# Substitutions in a minibinder for a flavin-nucleotide-binding protein

A surface that mixes leucines, charged side chains and exposed backbone poses a chemical problem: a binder must cover nonpolar groups without stranding polar ones away from water. Here that surface belongs to a flavin-nucleotide-binding protein from Lactobacillaceae, and an 83-residue minibinder meets it mainly through its second and third helices.

Target sequence: MRRTEREVTESVTLQQIVQDGRTLNLAINDTPAPYVVPVNYGYEYDADYKLHLYIHGAPAGKKRDLIAANPNVSFSIVANAKLFVPEDPQQLSHFSTLYQSVLGTGTATLVDDLKEKEHALRLLLKHETGEDLPGEIKQHDLEYVGVIRVDVEQLTGKQHRE

Starting binder: DEEFKGATQEQLLRILPIFKEKAEEYAKENGGIHYQDFSLFYSLFYNGADKEEYIPLALKVLQKMFKRYFGYSDEEFLALVFQ

Folding the sequences together gives this model.
Amino acid sequence: MRRTEREVTESVTLQQIVQDGRTLNLAINDTPAPYVVPVNYGYEYDADYKLHLYIHGAPAGKKRDLIAANPNVSFSIVANAKLFVPEDPQQLSHFSTLYQSVLGTGTATLVDDLKEKEHALRLLLKHETGEDLPGEIKQHDLEYVGVIRVDVEQLTGKQHRE
Amino acid sequence: DEEFKGATQEQLLRILPIFKEKAEEYAKENGGIHYQDFSLFYSLFYNGADKEEYIPLALKVLQKMFKRYFGYSDEEFLALVFQ
């Protein structure tokens, strides 16, 4: 039962966790308590290996208003969660949840540029399916889509593999 | 790509209402997560259905979405398309 949770600092492992995650929990400054919301995401790493997240949603709402007031955000992603079943199932203290996670901070930007919105939607689809979106995204569809970019400034990970 | 070669506009347009229904169910069960993305992709695939080259690509993307979100095997989705 020892060493059940470990810090992850390896870039490859952090990248794998971001790839394997399905939703992101976004934490946005608010009073009296932070506003925390699960969101879908797309992602990319730039030439300097910095992580950029793209979040799609409504073109207006509380999340966007709060980000406009304070763009500093944090987030978590949990990936590959499952029940660990020990070889001897009578060893009840050895049952556990296996998982990987990342915790991060960054600066959120409300994206207005239509080309960047299309880029974001293609990254979301790429994350969901591994494919590029076939065909064009019409300007009309892009004008009424809300996109938030998070430029990640700090990223740490943990995993519980045994 | 090869799996959907020869697929028709009628087949894609038959899949899209099924996608919408399952997407709505999935979003309700998951607190609305993915709903906006599903709706956008439904619209994009529907509007692209008049282009023959688009049809196999759209079905390949839909296959992966059906697998990821709705629990279809690749074989189950192929059967749905070509039934």

All structures and binding effects described here come from computational prediction, with no laboratory measurement behind them. Each round makes one substitution in the running best, initially the starting binder.

## Round 1: F41I

Binder F41, in helix 2, rests against target L125. The F41I variant is predicted to engage the target more strongly than the starting binder does, and is carried forward. I41 keeps the contact, while binder F45 now reaches target L133. The smaller side chain may let its neighbours settle closer.

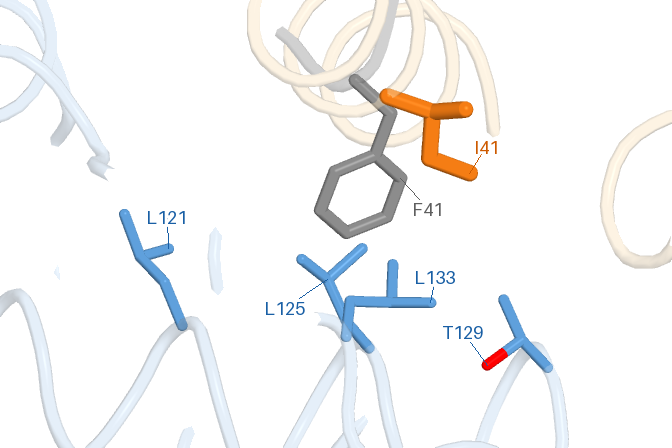
F41I near target L121, L125, T129 and L133, with the old side chain gray, the new one orange and target residues blue. Here and below, any dashes link polar atoms that lie close in one sampled model; the text counts only contacts that most of the models share.

## Round 2: I41E

Glutamate replaces binder I41, which touches target L125. The prediction marks I41E as probably a far worse binder, so isoleucine stays. No reliable bound arrangement emerges, plausibly because burying a carboxylate beside leucine costs too much hydration.

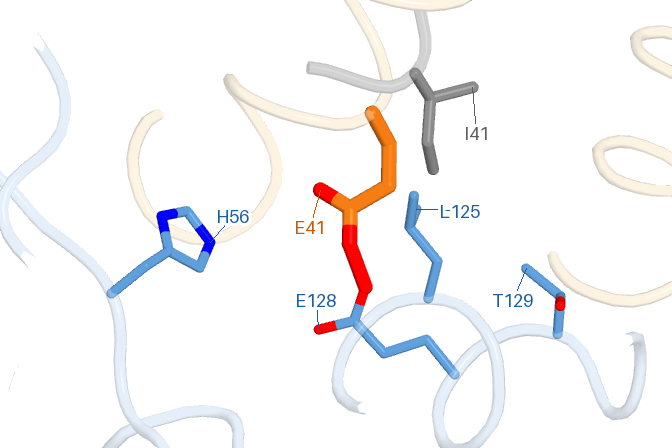
I41E near target H56, L125, E128 and T129.

## Round 3: N47D

Binder N47, in helix 2, lies against target K138. The computed effect of N47D on binding is strongly negative, and asparagine remains. The variant cannot be placed on the target with confidence. Aspartate might seem a natural partner for lysine, so the original contact does not explain the result.

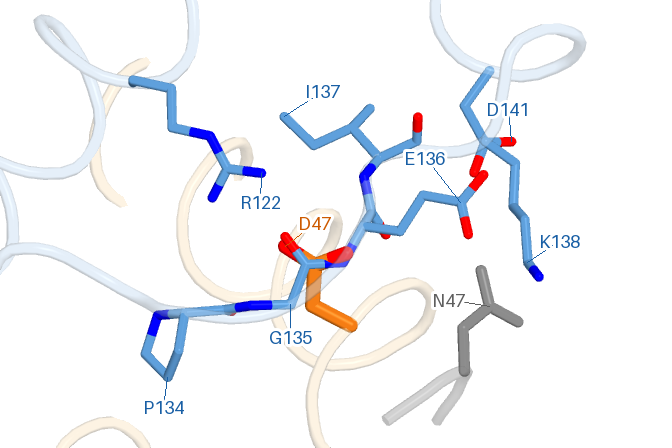
N47D, laid onto the earlier design's pose, near target E136, K138 and D141.

## Round 4: D37M

Binder D37, in helix 2, hydrogen-bonds to target N40 and H56, touches L124 and sits near the like-charged E128. The D37M variant is predicted to bind far more strongly than the running best, and replaces it. M37 packs against target E128, and the backbone of binder I33 gains a hydrogen bond to target N40. Relief of charge repulsion probably outweighs the loss of aspartate's hydrogen bonds.

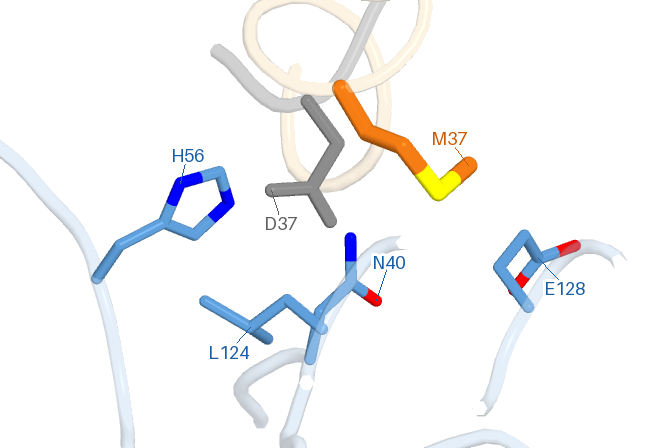
D37M among target N40, H56, L124 and E128.

## Round 5: F45Y

Binder F45, in helix 2, contacts target L133. F45Y is modelled as probably a much poorer binder and is dropped. Y45 still meets L133, but binder L57 no longer does, and binder I33 loses its bond to target N40. The added hydroxyl may disturb a closely fitted nonpolar patch.

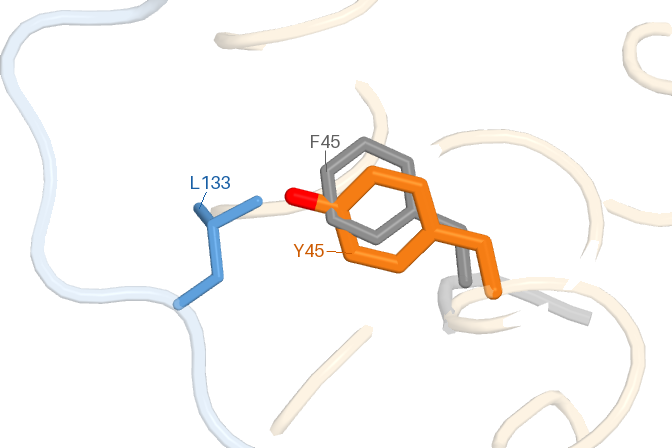
F45Y beside target L133.

## Round 6: Y69F

Binder Y69, in helix 3, both touches and hydrogen-bonds to target E128. The predicted effect of Y69F is negative, so tyrosine stays. F69 has no lasting target contact and binder M65 also loses E128, although binder S43 gains a hydrogen bond to target D141. The hydroxyl likely secures this end of the helix.

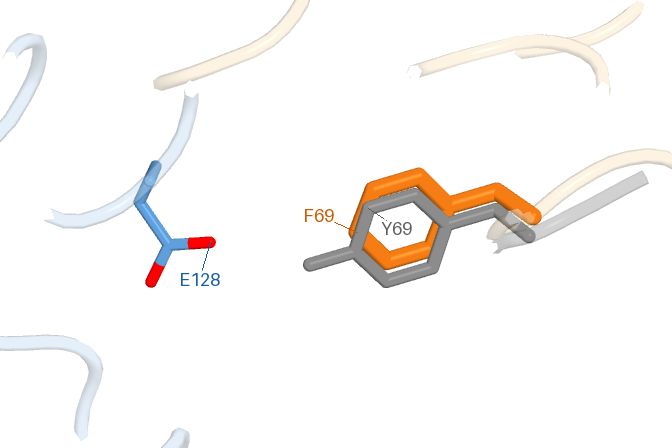
Y69F beside target E128.

## Round 7: V61Y

Binder V61, in helix 3, sits against target T129 and E131. The V61Y variant is expected to engage less strongly than the running best, and is set aside. Y61 hydrogen-bonds to target T129 and spreads across E131 to P134. Other contacts come and go, with binder I33, Q36 and Y54 each losing one, which suggests that the large ring shifts the whole binder.

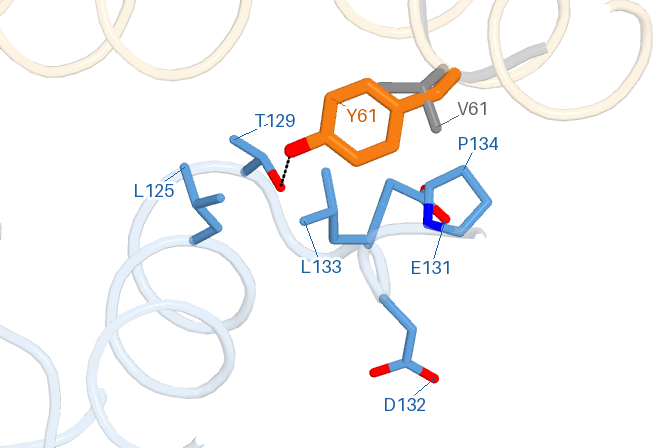
V61Y, with the old binder laid onto the new pose, near target T129, E131, D132, L133 and P134.

## Round 8: G48N

Binder G48, in helix 2, makes no consistent target contact. The prediction rates G48N as probably a better binder, and it is kept. N48 rests on target G135, binder Y54 hydrogen-bonds to the target P134 backbone, and binder S43 bonds to target D141. Binder I33 loses its bond to target N40, and binder I41 its contact with target L125. A fuller grip on the target loop apparently compensates.

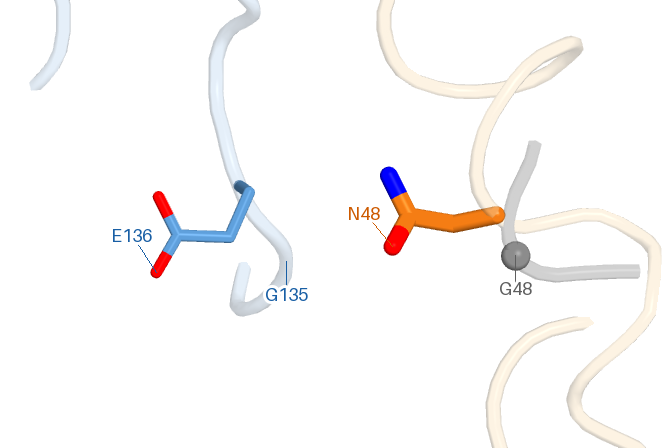
G48N beside target G135 and E136.

## Round 9: L44D

Binder L44, in helix 2, covers target L133 and G135. The modelled effect of L44D is strongly negative, and leucine is retained. D44 only grazes the loop, and the contacts just gained by binder S43, N48 and Y54 disappear. A short, charged side chain probably cannot supply the nonpolar packing that supports them.

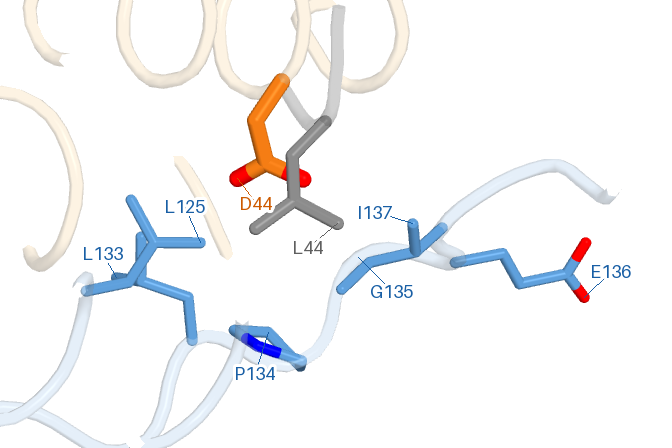
L44D near target L133, G135 and E136.

## Round 10: L57H

Binder L57, in helix 3, nestles against target E131, L133 and P134. The L57H variant is predicted to bind far less strongly than the running best, and is discarded. H57 finds no stable partner, and gains elsewhere do not make up the loss. A flat, polar ring seems ill suited to the leucine and proline here.

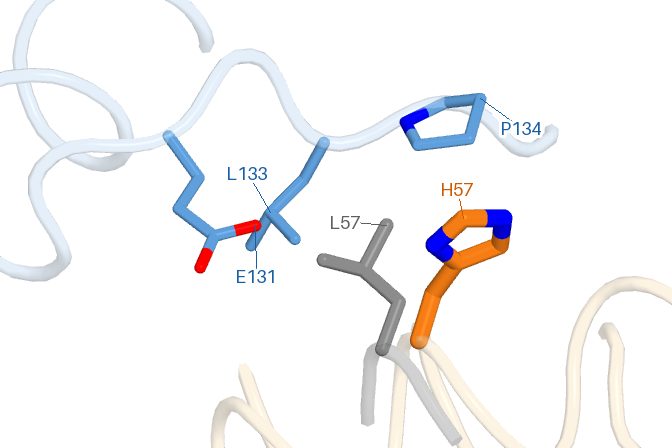
L57H near target E131, L133 and P134.

## Round 11: R68W

Binder R68, in helix 3, forms a salt bridge with target E128 and hydrogen-bonds to its backbone, while touching the like-charged target R22. R68W is computed to be probably a worse binder, so arginine stays. W68 touches only R22, and binder M65 and Y69 lose their packing against E128. Either the lost polar bonds or the ring's bulk could be responsible.

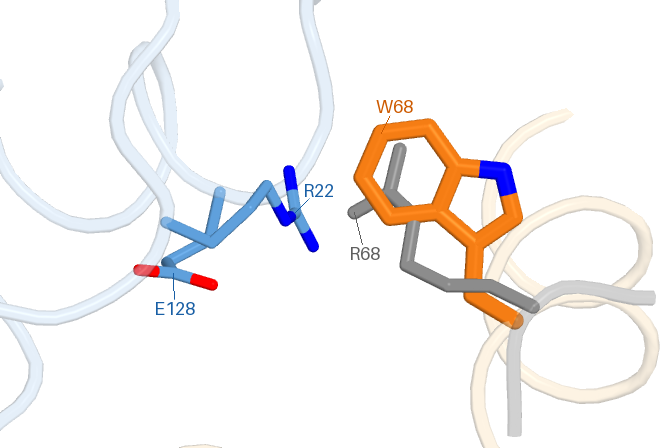
R68W near target R22 and E128.

## Round 12: L40W

Binder L40, in helix 2, meets target L121 and L125. The expected effect of L40W is negative, and it is not kept. W40 reaches target L121, D141 and V145, while binder Q36 and M37 lose target G57 and H56, respectively. The indole may prop that part of the helix away from the target.

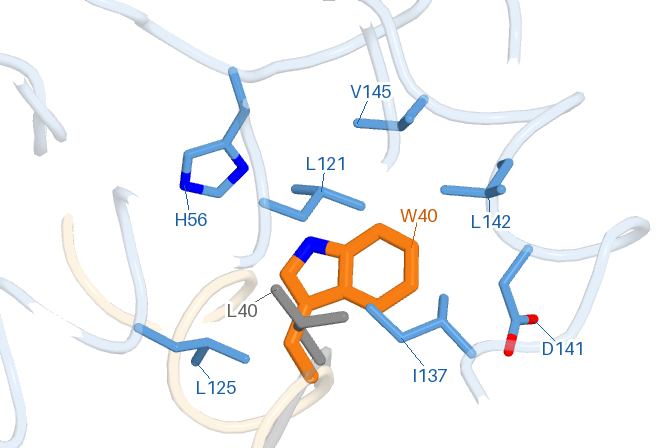
L40W among target H56, L121, L125, D141 and V145.

## Round 13: H34L

Binder H34, in the loop before helix 2, hydrogen-bonds to target N40. The H34L variant is predicted to engage about as strongly as the running best, which stands. L34 packs against the same asparagine, and binder M37 gains target L125. Added packing may offset the missing bond.

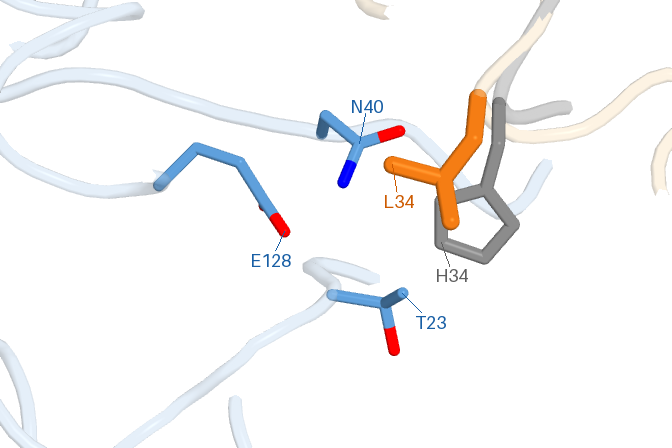
H34L near target T23, N40 and E128.

## Round 14: L40N

Asparagine replaces binder L40, which contacts target L121 and L125. The prediction marks L40N as probably a neutral change, and leucine stays. The new amide hydrogen-bonds to target H56; binder N48 gains a bond to the target E136 backbone as binder S43 loses its bond to target D141. Taken with L40W, this suggests that size matters more here than polarity.

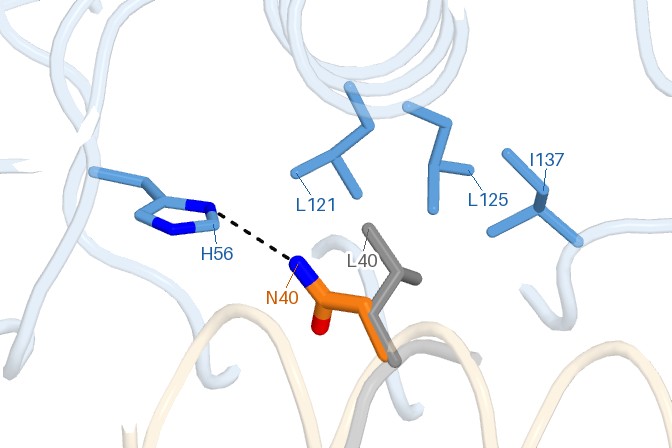
Binder L40N among target H56, L121, L125 and I137.

## Round 15: M65Q

Binder M65, in helix 3, leans on target E128. The predicted effect of M65Q is positive, and it is carried forward. Q65 hydrogen-bonds to E128, binder N48 bonds to the target E136 backbone, and binder R68 stops touching target R22. An amide donor likely suits the carboxylate better than a thioether of similar reach.

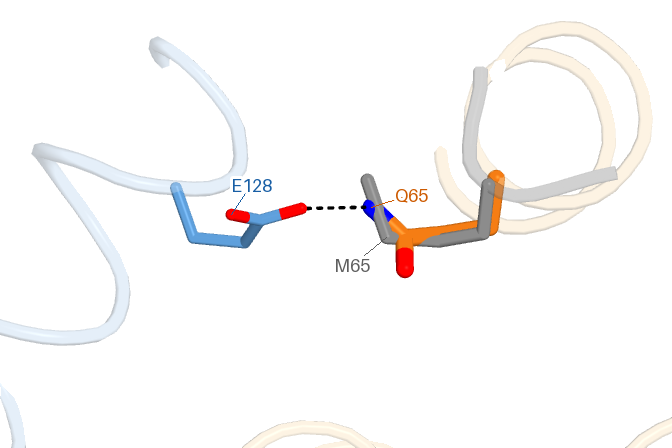
M65Q beside target E128.

## Round 16: R68N

Binder R68 holds target E128 by a salt bridge and a backbone hydrogen bond, and remains near target R22. The R68N variant is modelled to bind about as strongly as the running best, which is unchanged. N68 makes no persistent target contact, so lost attraction and relieved repulsion may cancel. This points to bulk as the likelier problem in R68W, although that variant lacks Q65.

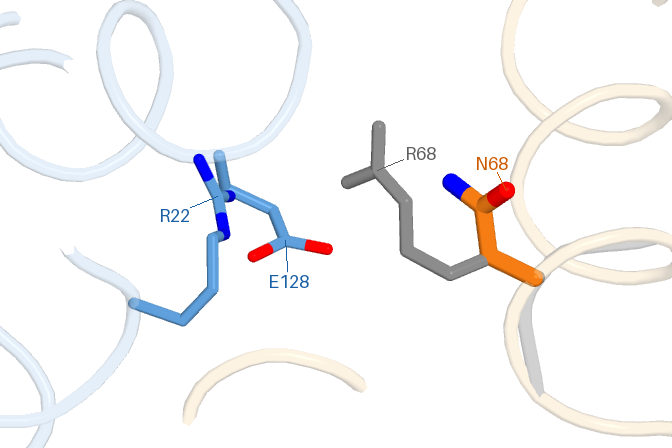
R68N near target R22 and E128.

## Round 17: F45V

Valine replaces binder F45, whose ring rests on target L133. F45V is predicted to be probably a worse binder, and phenylalanine remains. V45 loses steady contact with the target, although binder K60 and V61 gain some packing. Valine appears too short to reach L133.

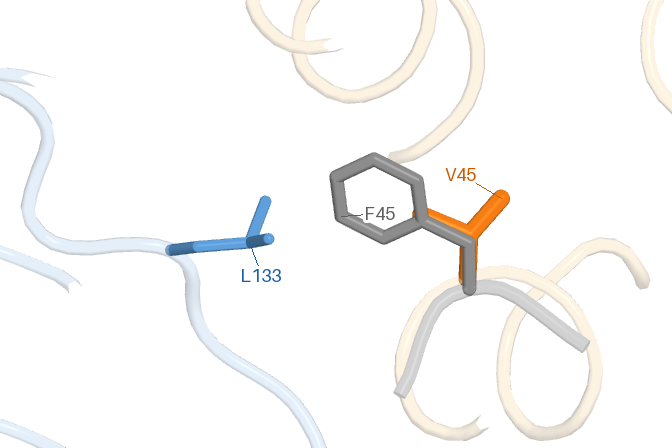
F45V beside target L133.

## Round 18: Q36Y

Binder Q36, in helix 2, lies over target H56 and G57. The computed effect of Q36Y is roughly neutral, so glutamine stays. Y36 keeps both contacts, touches target A58 and hydrogen-bonds to its backbone. The contacts do not reveal why these additions bring no gain.

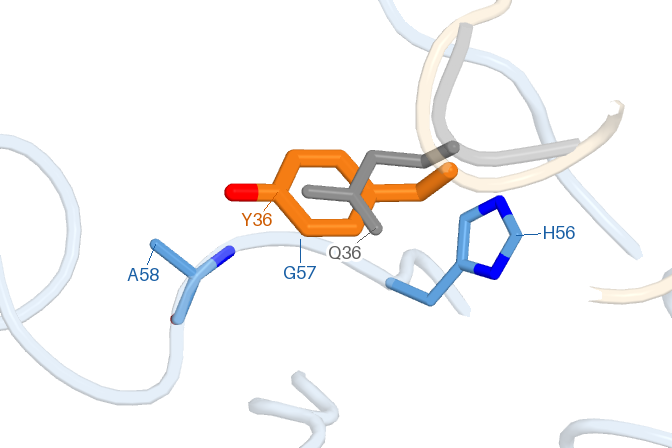
Q36Y beside target H56, G57 and A58.

## D37M/F41I/G48N/M65Q

The best design overall carries these four substitutions and is predicted to bind far better than the start.

Final binder: DEEFKGATQEQLLRILPIFKEKAEEYAKENGGIHYQMFSLIYSLFYNNADKEEYIPLALKVLQKQFKRYFGYSDEEFLALVFQ

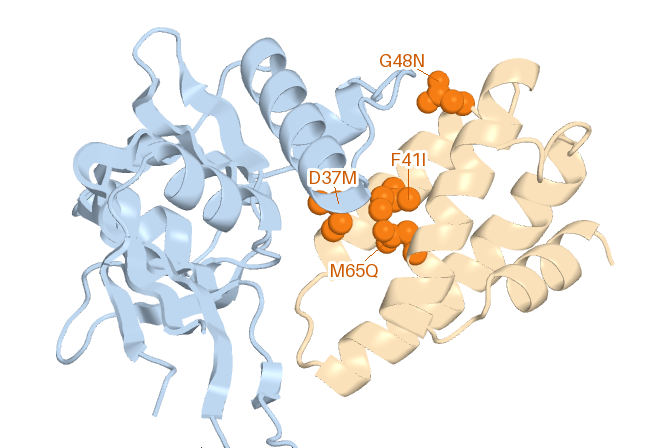
The final complex, with the target pale blue, the binder pale orange and the D37M/F41I/G48N/M65Q side chains as orange spheres.

## What the target wants from a binder

The predictions favor nonpolar cover for the target loop around L133, supplied by binder L44, F45 and L57, with isoleucine nearby at 41. Neutral amides at binder 47 and 48 suit the loop's continuation from G135 to K138. Around target E128, they favor hydrogen-bond donors at binder 65 and 69 and uncharged methionine at 37. Binder positions 34, 36, 40 and 68 are more forgiving, each accepting a chemically different side chain.

The predictions disfavor acids at binder 37, 41, 44 and 47, histidine at 57, and either an added hydroxyl or a shorter side chain at 45. They also disfavor large aromatics at 40, 61 and 68, where the ring appears to cost other binder residues their contacts.